# Side-chain swaps in a minibinder against barrier-to-autointegration factor

Target, barrier-to-autointegration factor: MTTSRKHHNFVAEPMGEKPVGSLAGIGEVLGKKVEERGFDKAYVVLGQFLVLKKDDMCGANAKQSRDCFGCLREWCDAFL

Starting binder, 84 residues: SMRDLRRLFRRYYDLDFEDEAELSEFARQLKEKSRGASSRIAELASFFMKDYEFYKAASSDKEKKAYIGHMRGIHIALKAVILQ

This is the structural model for those sequences.
């Protein structure tokens, strides 16, 4: 089971007002796409995750979605 | 009741998390009106209330802002579930 440094950095602390690009799976290209749709903060993606649980979002490919939602799931287990 | 919850979230659709009195009143009403709610709504409301208690107990502005961020995300989820 392999997770990125970005994943570990995100789940280590409360997300606060961190930008959406702080989430694992959301790099520069996808981050700009989601920001254009109004999803500029990680907490917005958290809200979508809590509603949908494992749905795709904002044109992410399967790997990006898995990485992002795995990151959010672990964060939620730690902080919610 | 769901009628009461929908009214609450329509009134606080654009909740001002920087207005401490508004946030406090919203939290009070959420706790009251979510009693007996479905398991999904009750779970999300409990997440909100937990972060609200941490927000109140926080000693620094940085910590308070962190918990506000969490509450913003949960508020988005509650709006989606209750108003749709």
């Amino acid at each position: 089971m392999t997770t990125s440094r970005k994943h570990h950095n995100f789940v280590a602390e409360p997300m606060g007002e961190k930008p959406v690009g702080s989430l694992a799976g959301i790099g520069e290209v996808l981050g700009k796409k989601v920001e254009e749709r109004g999803f500029d903060k990680a907490y917005v993606v958290l809200g979508q995750f809590l509603v949908l649980k494992k749905d795709d979002m904002c044109g992410a490919n399967a790997k990006q979605s898995r990485d992002c939602f795995g990151c959010l799931r672990e964060w939620c287990d730690a902080f919610l | 009741s769901m009628r009461d919850l929908r009214r609450l979230f329509r009134r606080y659709y654009d909740l001002d998390f920087e207005d401490e009195a508004e946030l406090s009143e919203f939290a009070r009403q959420l706790k009251e009106k979510s009693r007996g709610a479905s398991s999904r709504i009750a779970e999300l409301a409990s997440f909100f209330m937990k972060d609200y208690e941490f927000y109140k107990a926080a000693s620094s502005d940085k910590e308070k802002k962190a918990y506000i961020g969490h509450m913003r995300g949960i508020h988005i989820a509650l709006k989606a579930v209750i108003l749709q």

The target site comprises Tyr43, Val44, Leu46, Gly47, Leu50, Val51, Trp75 and Phe79 in helices, and Pro14, Met15, Gly16, Glu17, Lys53 and Leu80 in loops. The binder faces it with helices 3 and 4. All structures and binding effects described here are computed, and none is an experimental finding.

Each candidate is built on and compared with the baseline, the best design up to that point. Swapped residues belong to the binder, and the partners they touch belong to the target.

## 1. Arg40Met + Phe47Leu + Ala66Val + Ala77Val

Arg40 hydrogen-bonds to the Leu50 backbone near the like-charged Lys53. Phe47 rests on Leu80, Ala66 on Pro14, and Ala77 on Gly47 and Leu50. The candidate scores far below the baseline and has no reliable placement. Methionine cannot donate the side-chain hydrogen bond, and the branched valines may crowd close-fitting positions.

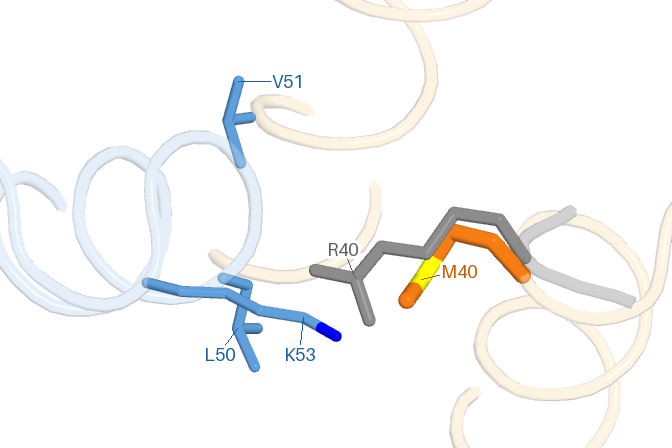
Arg40Met overlaid on the baseline pose near Leu50, Val51 and Lys53, with the old side chain gray, the new one orange and target residues blue. The close-ups each come from a single predicted structure, whose polar contacts are dashed; the text follows the consensus of the predictions, so the two can differ.

## 2. Lys50Phe + Gly69Ile + His70Phe + Ile76Tyr

Lys50 grazes Phe79 and Leu80, and Gly69 grazes Gly16 and Tyr43. His70 lies against Pro14 and Trp75 and hydrogen-bonds to the Met15 backbone, while Ile76 covers Tyr43, Val44 and Gly47. A large predicted loss follows, with the pose uncertain. Phenylalanine cannot supply the bond to Met15, and added bulk along helix 4 may hold the surfaces apart.

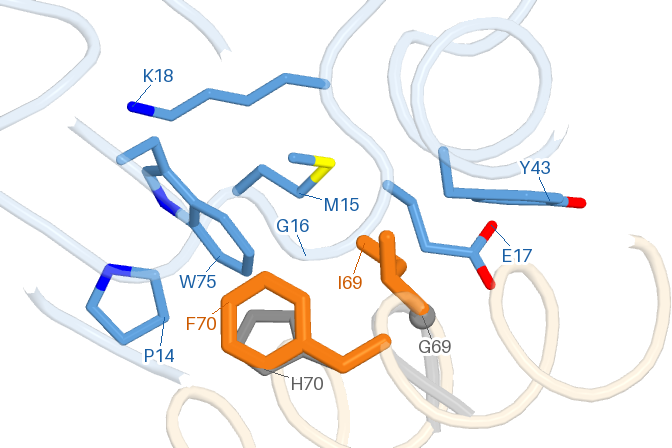
His70Phe and Gly69Ile overlaid on the baseline pose near Pro14, Met15, Gly16, Tyr43 and Trp75.

## 3. Gly73Trp + Ala77Ile

Gly73 lightly contacts Tyr43, Leu46 and Gly47, and Ala77 sits one helical turn along, over Gly47 and Leu50. This pair ranks far worse and yields no trustworthy complex. Small residues facing a target glycine let helices approach closely, so enlarging them probably obstructs that approach.

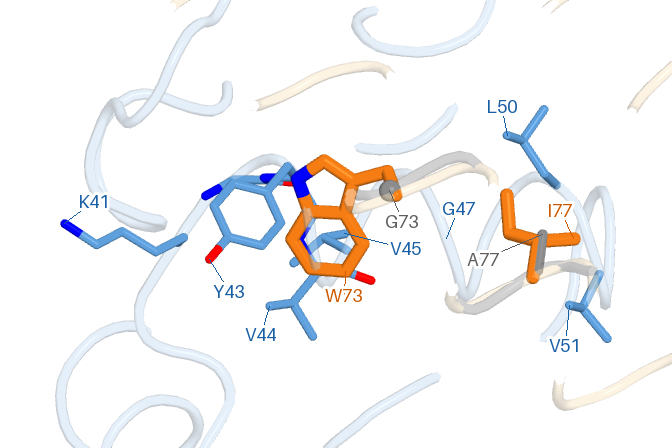
Gly73Trp and Ala77Ile overlaid on the baseline pose near Tyr43, Gly47 and Leu50.

## 4. Leu44Phe + Asp51Glu + Ala66Ile + Ala80Phe

Leu44 contacts Leu50, Asp51 skims Leu80, Ala66 meets Pro14, and Ala80 meets Val51. The candidate falls far below the baseline, and its docking is unresolved. All four side chains grow, so crowding is plausible, although its location is unclear.

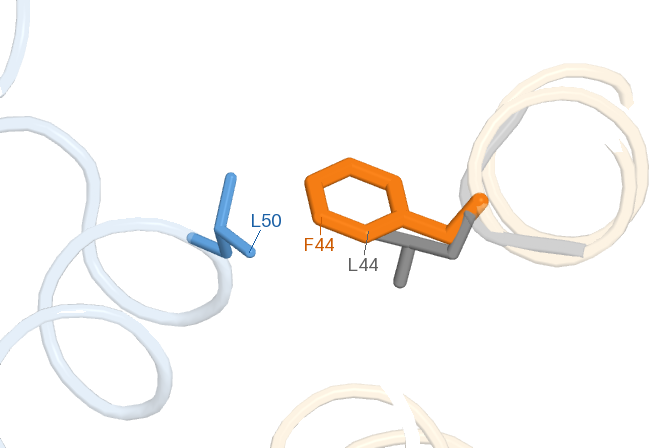
Leu44Phe overlaid on the baseline pose beside Leu50.

## 5. Arg72Leu + Ala77Asp

Arg72 forms a salt bridge with Glu17 and leans on Tyr43, while Ala77 faces Gly47 and Leu50. The predicted loss is large, and no dependable pose emerges. Leucine gives up the charge pair, and aspartate would bring a charge against a nonpolar patch. Either could be costly.

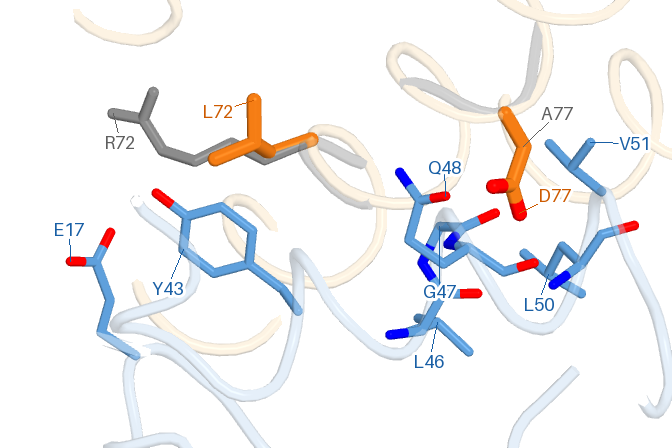
Ala77Asp and Arg72Leu overlaid on the baseline pose near Glu17, Tyr43, Gly47 and Leu50.

## 6. Lys65Gln + Ile74Ala

Lys65 only brushes Gly16, and Ile74 only brushes Leu50 and Leu80. The candidate ranks far worse, with an uncertain placement. Such light contacts do not explain the result, though Ile74 might help support the binder's own fold.

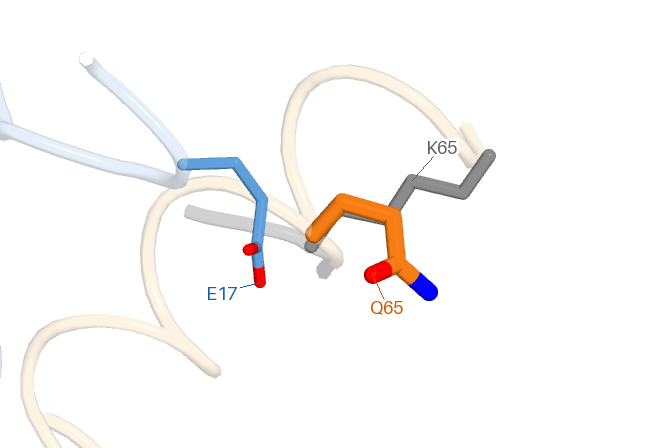
Lys65Gln shown with Glu17.

## 7. Arg40Leu + Asp51Thr + His70Arg + Ala77Leu

Arg40 and His70 bond to the backbone at Leu50 and Met15, respectively. Asp51 lies at the edge of Leu80, and Ala77 sits against Gly47 and Leu50. Together the swaps score far below the baseline and leave the pose in doubt. Both backbone bonds are at risk, and leucine may be too large at position 77.

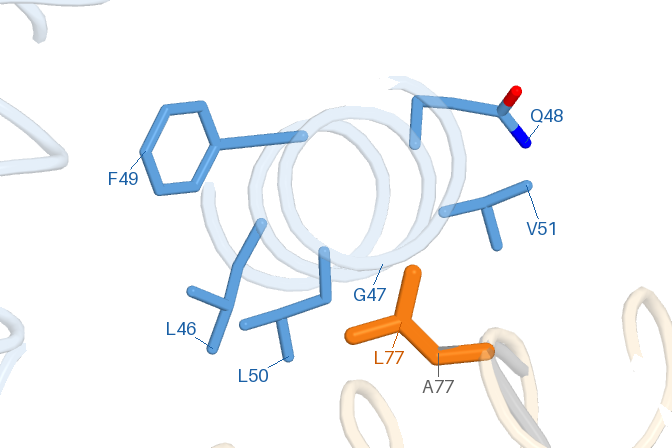
Ala77Leu overlaid on the baseline pose near Gly47, Leu50 and Val51.

## 8. Ala66Ser + Arg72Ala

Ala66 touches Pro14, and Arg72 engages Glu17 and Tyr43. The candidate ranks worse and cannot be placed with confidence. Alanine can neither pair with Glu17 nor cover much of the tyrosine ring, a likely cost, although the serine may also contribute.

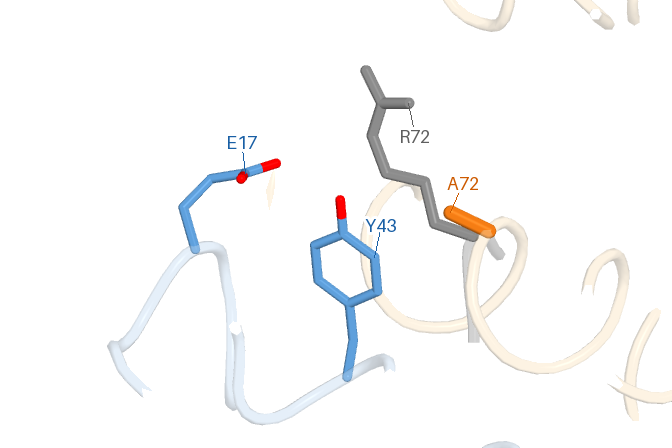
Arg72Ala shown with Glu17 and Tyr43.

## 9. Phe47Ile + Lys50Phe + His70Trp + Ile74Leu

Phe47 rests on Leu80, which Lys50 and Ile74 touch lightly, and His70 sits by Pro14, Met15 and Trp75. The result is a large predicted loss without a credible pose. Tryptophan may be too big for the space histidine occupies, and position 47 also loses its ring.

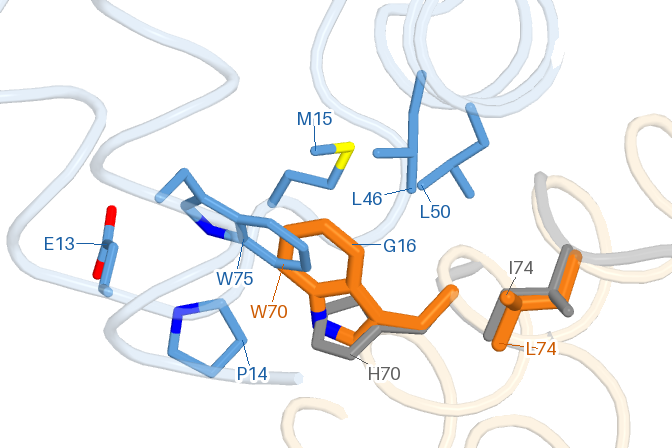
His70Trp and Ile74Leu overlaid on the baseline pose near Pro14, Met15, Leu50 and Trp75.

## 10. Leu44Ala + Lys65Glu + His70Lys + Ile74Leu

Leu44 lies on Leu50, and His70 bonds to the Met15 backbone. Lys65 has a marginal contact with Gly16, as does Ile74 with Leu50 and Leu80. This set scores far below the baseline, its placement unsettled. Alanine offers Leu50 less cover, and a long, charged lysine probably fits poorly between Pro14 and Trp75.

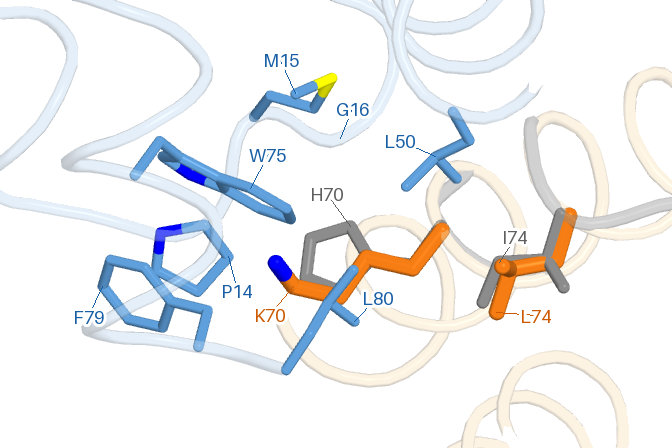
His70Lys and Ile74Leu overlaid on the baseline pose near Pro14, Met15, Trp75 and Leu80.

## 11. Ile74Val + Ala77Arg

Ile74 skims Leu50 and Leu80, while Ala77 fits against Gly47 and Leu50. The candidate ranks far worse and lacks a convincing pose. Every larger residue tried at position 77, charged or nonpolar, accompanies a large predicted loss. This suggests a size limit, though none is tested alone.

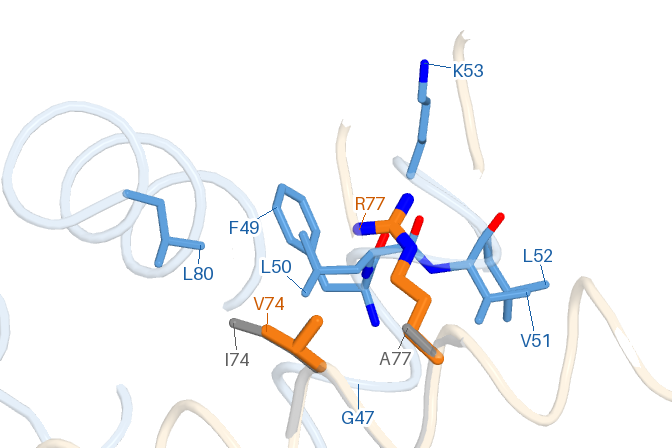
Ala77Arg and Ile74Val overlaid on the baseline pose near Gly47, Leu50, Val51 and Leu80.

## 12. Phe47Tyr + Ala80Trp

Phe47 contacts Leu80, and Ala80 contacts Val51. The candidate scores about level with the baseline, which is retained. Tyr47 and Trp80 keep the same partners, while the binder's Ile76 loses its contact with Gly47. Position 80 apparently has room for a large ring, with no evident benefit in this pairing.

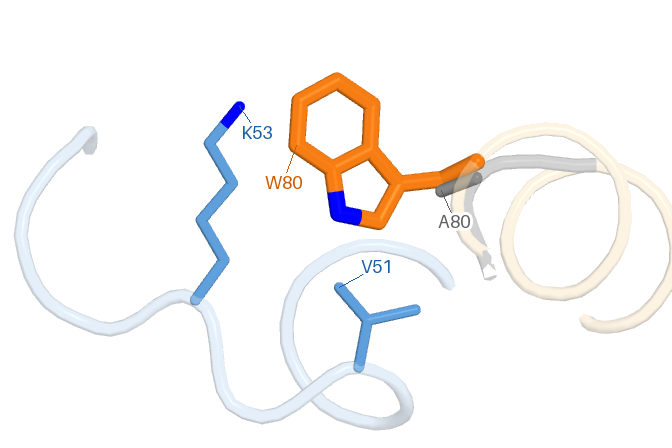
Ala80Trp shown with Val51 and Lys53.

## 13. Asp51Glu + Lys65Glu + His70Phe + Ile76Arg

Asp51 and Lys65 graze Leu80 and Gly16, respectively. His70 bonds to Met15, and Ile76 covers Tyr43, Val44 and Gly47. A large loss is predicted, and the arrangement of the complex is uncertain. Likely causes include the missing hydrogen-bond donor at position 70 and a charge on the nonpolar patch under position 76.

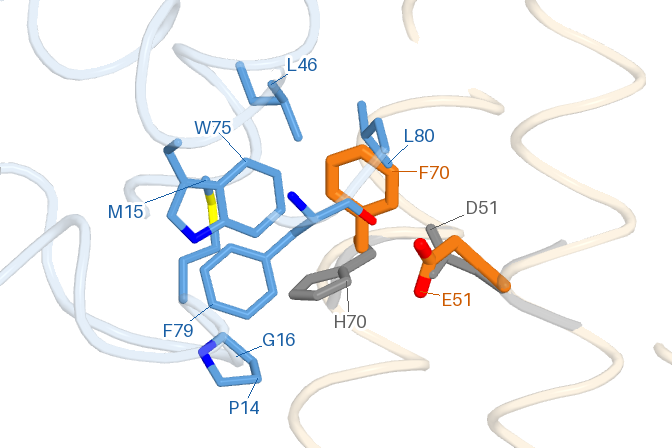
His70Phe and Asp51Glu overlaid on the baseline pose near Pro14, Met15, Trp75 and Leu80.

## 14. Phe47Tyr + His70Asn

Phe47 lies against Leu80, and His70 contacts Pro14 and Trp75 while bonding to the Met15 backbone. The candidate scores far above the baseline and replaces it, so both swaps carry forward.

Tyr47 and Asn70 preserve those contacts. Elsewhere on the binder, Arg40 gains a hydrogen bond to the Val51 backbone, Glu43 forms a salt bridge with Lys53, and Lys50 settles onto Leu80. Asparagine offers a donor on a smaller side chain, which may let the whole binder seat better. The level result with Tyr47 in candidate 12 points toward Asn70, but neither swap is isolated.

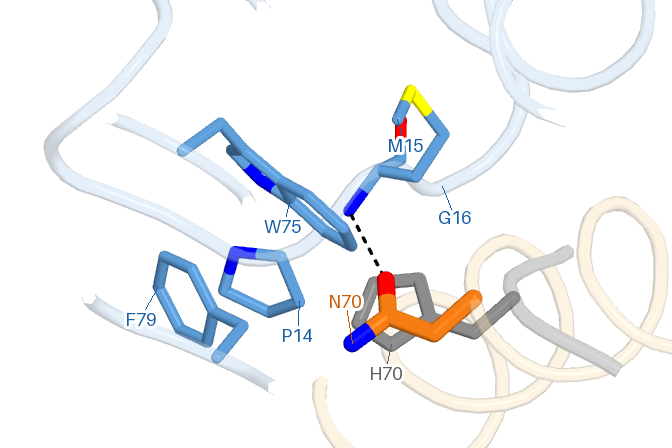
His70Asn shown with Pro14, Met15, Gly16, Trp75 and Phe79.

## 15. Leu44Ala + Ala66Gly + Asn70Gln + Ala80Asn

In the new baseline, Leu44 rests on Leu50, and Ala66 touches Pro14 and shares a backbone-to-backbone hydrogen bond with Gly16. Asn70 engages Pro14, Met15 and Trp75, and Ala80 grazes Val51. The candidate ranks far worse.

Gln70 contacts Leu46 and Trp75 but loses the Met15 bond, and Ala44, Gly66 and Asn80 make only faint contacts. The binder's Ile76 leaves Tyr43 and Val44, and its Ile74 trades Leu80 for Leu50. New contacts from binder Tyr47 to Leu50 and Lys62 to Glu13 do not compensate. Glutamine's extra methylene may misplace the amide and shift helix 4.

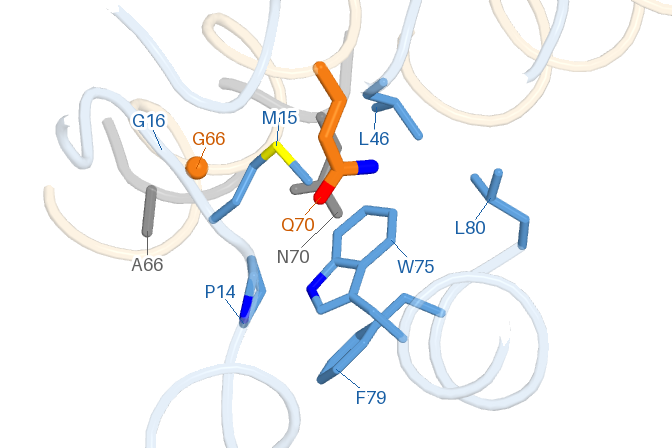
Asn70Gln and Ala66Gly shown with Pro14, Met15, Gly16, Leu46 and Trp75.

## 16. Tyr12Phe + Asp51Gln

Tyr12, in helix 1, has no consistent target contact, and Asp51 brushes Phe79 and Leu80. The pair brings a predicted loss. Phe12 remains out of contact, while Gln51 bonds to the Phe79 backbone and lies against Leu80. However, the binder's Arg40 loses its Val51 bond and moves against the like-charged Lys53, Asn70 leaves Pro14, and Ile74 leaves Leu80. These changes may outweigh the new bond.

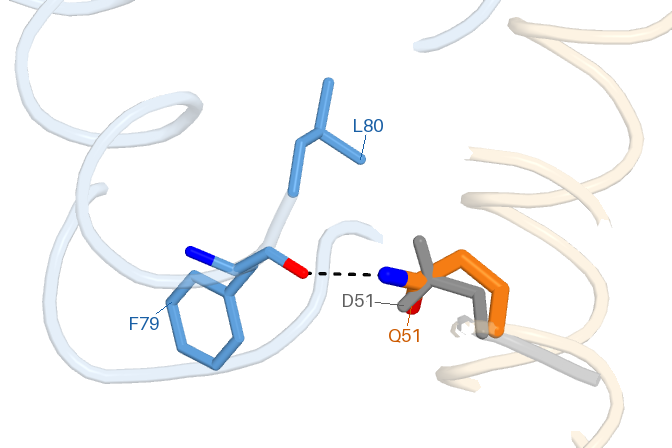
Asp51Gln shown with Phe79 and Leu80.

## 17. Glu32Arg + Lys33Leu + Asp51Gln + Ala66Gly

Glu32 and Lys33, in helix 2, make no lasting target contact. Asp51 skims Phe79 and Leu80, and Ala66 touches Pro14 and bonds to Gly16. This candidate ranks better and becomes the baseline, carrying all four swaps forward.

Arg32 and Leu33 stay off the interface. Gln51 bonds to the Phe79 backbone, and Gly66 keeps the Gly16 bond while giving up the Pro14 contact. The binder's Ile74 loses Leu80. Unlike aspartate, glutamine can donate a hydrogen bond, and here it does so without costing the Arg40 bond, which may explain the predicted gain. Gln51 and Gly66 each appear in a lower-ranked candidate too, so their value may depend on context.

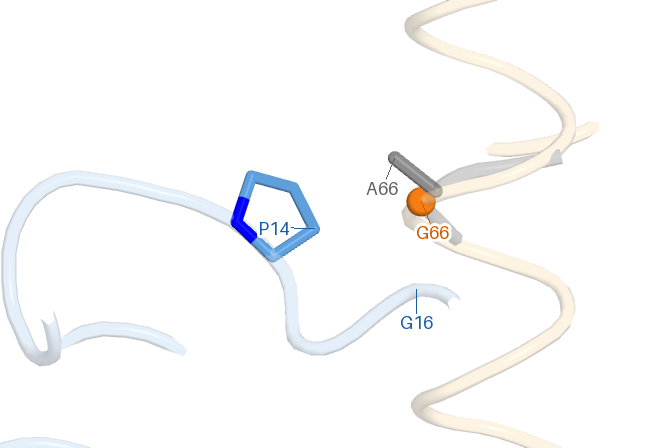
Ala66Gly shown with Pro14 and Gly16.

## 18. Arg40Tyr + Ala80Val

Arg40 bonds to the Val51 backbone, and Ala80 rests against Val51. The candidate scores far below the baseline. Tyr40 bonds to the Leu50 backbone instead, and Val80 keeps its partner. Tyrosine may be a poor substitute for the flexible arginine, or the branched valine may strain the helix, but the contacts alone do not account for so large a drop.

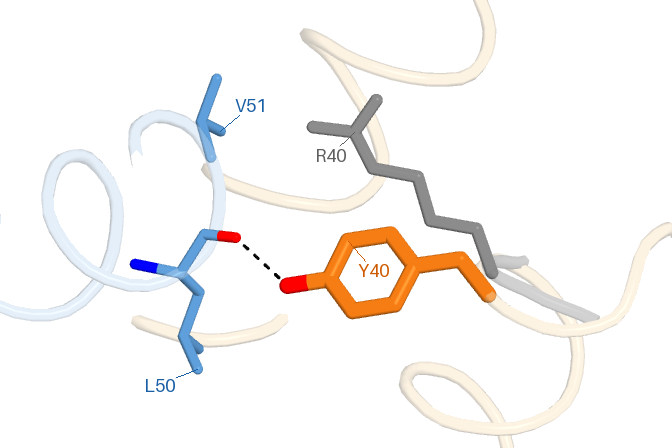
Arg40Tyr shown with Leu50 and Val51.

## The final design and what the target favors

Candidate 17 is the best overall. It ranks far better than the start and has a confidently predicted interface, carrying Glu32Arg + Lys33Leu + Phe47Tyr + Asp51Gln + Ala66Gly + His70Asn.

Final binder: SMRDLRRLFRRYYDLDFEDEAELSEFARQLKRLSRGASSRIAELASYFMKQYEFYKAASSDKEKKGYIGNMRGIHIALKAVILQ

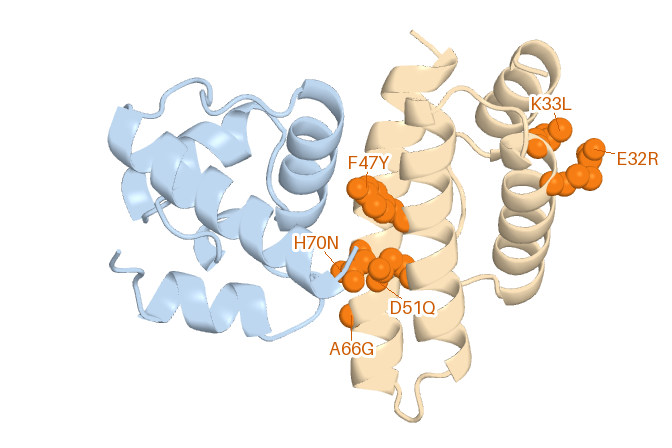
The final complex, with the target pale blue, the binder pale orange and side chains that differ from the start as orange spheres.

On binder helix 4, the predictions favor a compact hydrogen-bond donor at position 70, where asparagine reaches the target's Met15 backbone beside Pro14 and Trp75. Nearby, Gly66 bonds to Gly16, Tyr67 rests on Pro14, and Arg72 pairs with Glu17 while leaning on Tyr43. Nonpolar Ile76 and small Gly73 and Ala77 suit the target helix around Gly47. Alanine suffices at position 80, against Val51.

On helix 3, they favor Leu44 against the target's Leu50, and an aromatic ring at position 47 alongside Lys50 against Leu80. Arg40 and Gln51 supply donors for the backbone at Val51 and Phe79.

The predictions disfavor bulk at positions 73 and 77, charge at 76 or 77, long or bulky residues at 70, and removal of Arg40 or Arg72. Because every candidate combines swaps, these preferences are inferences from recurring patterns.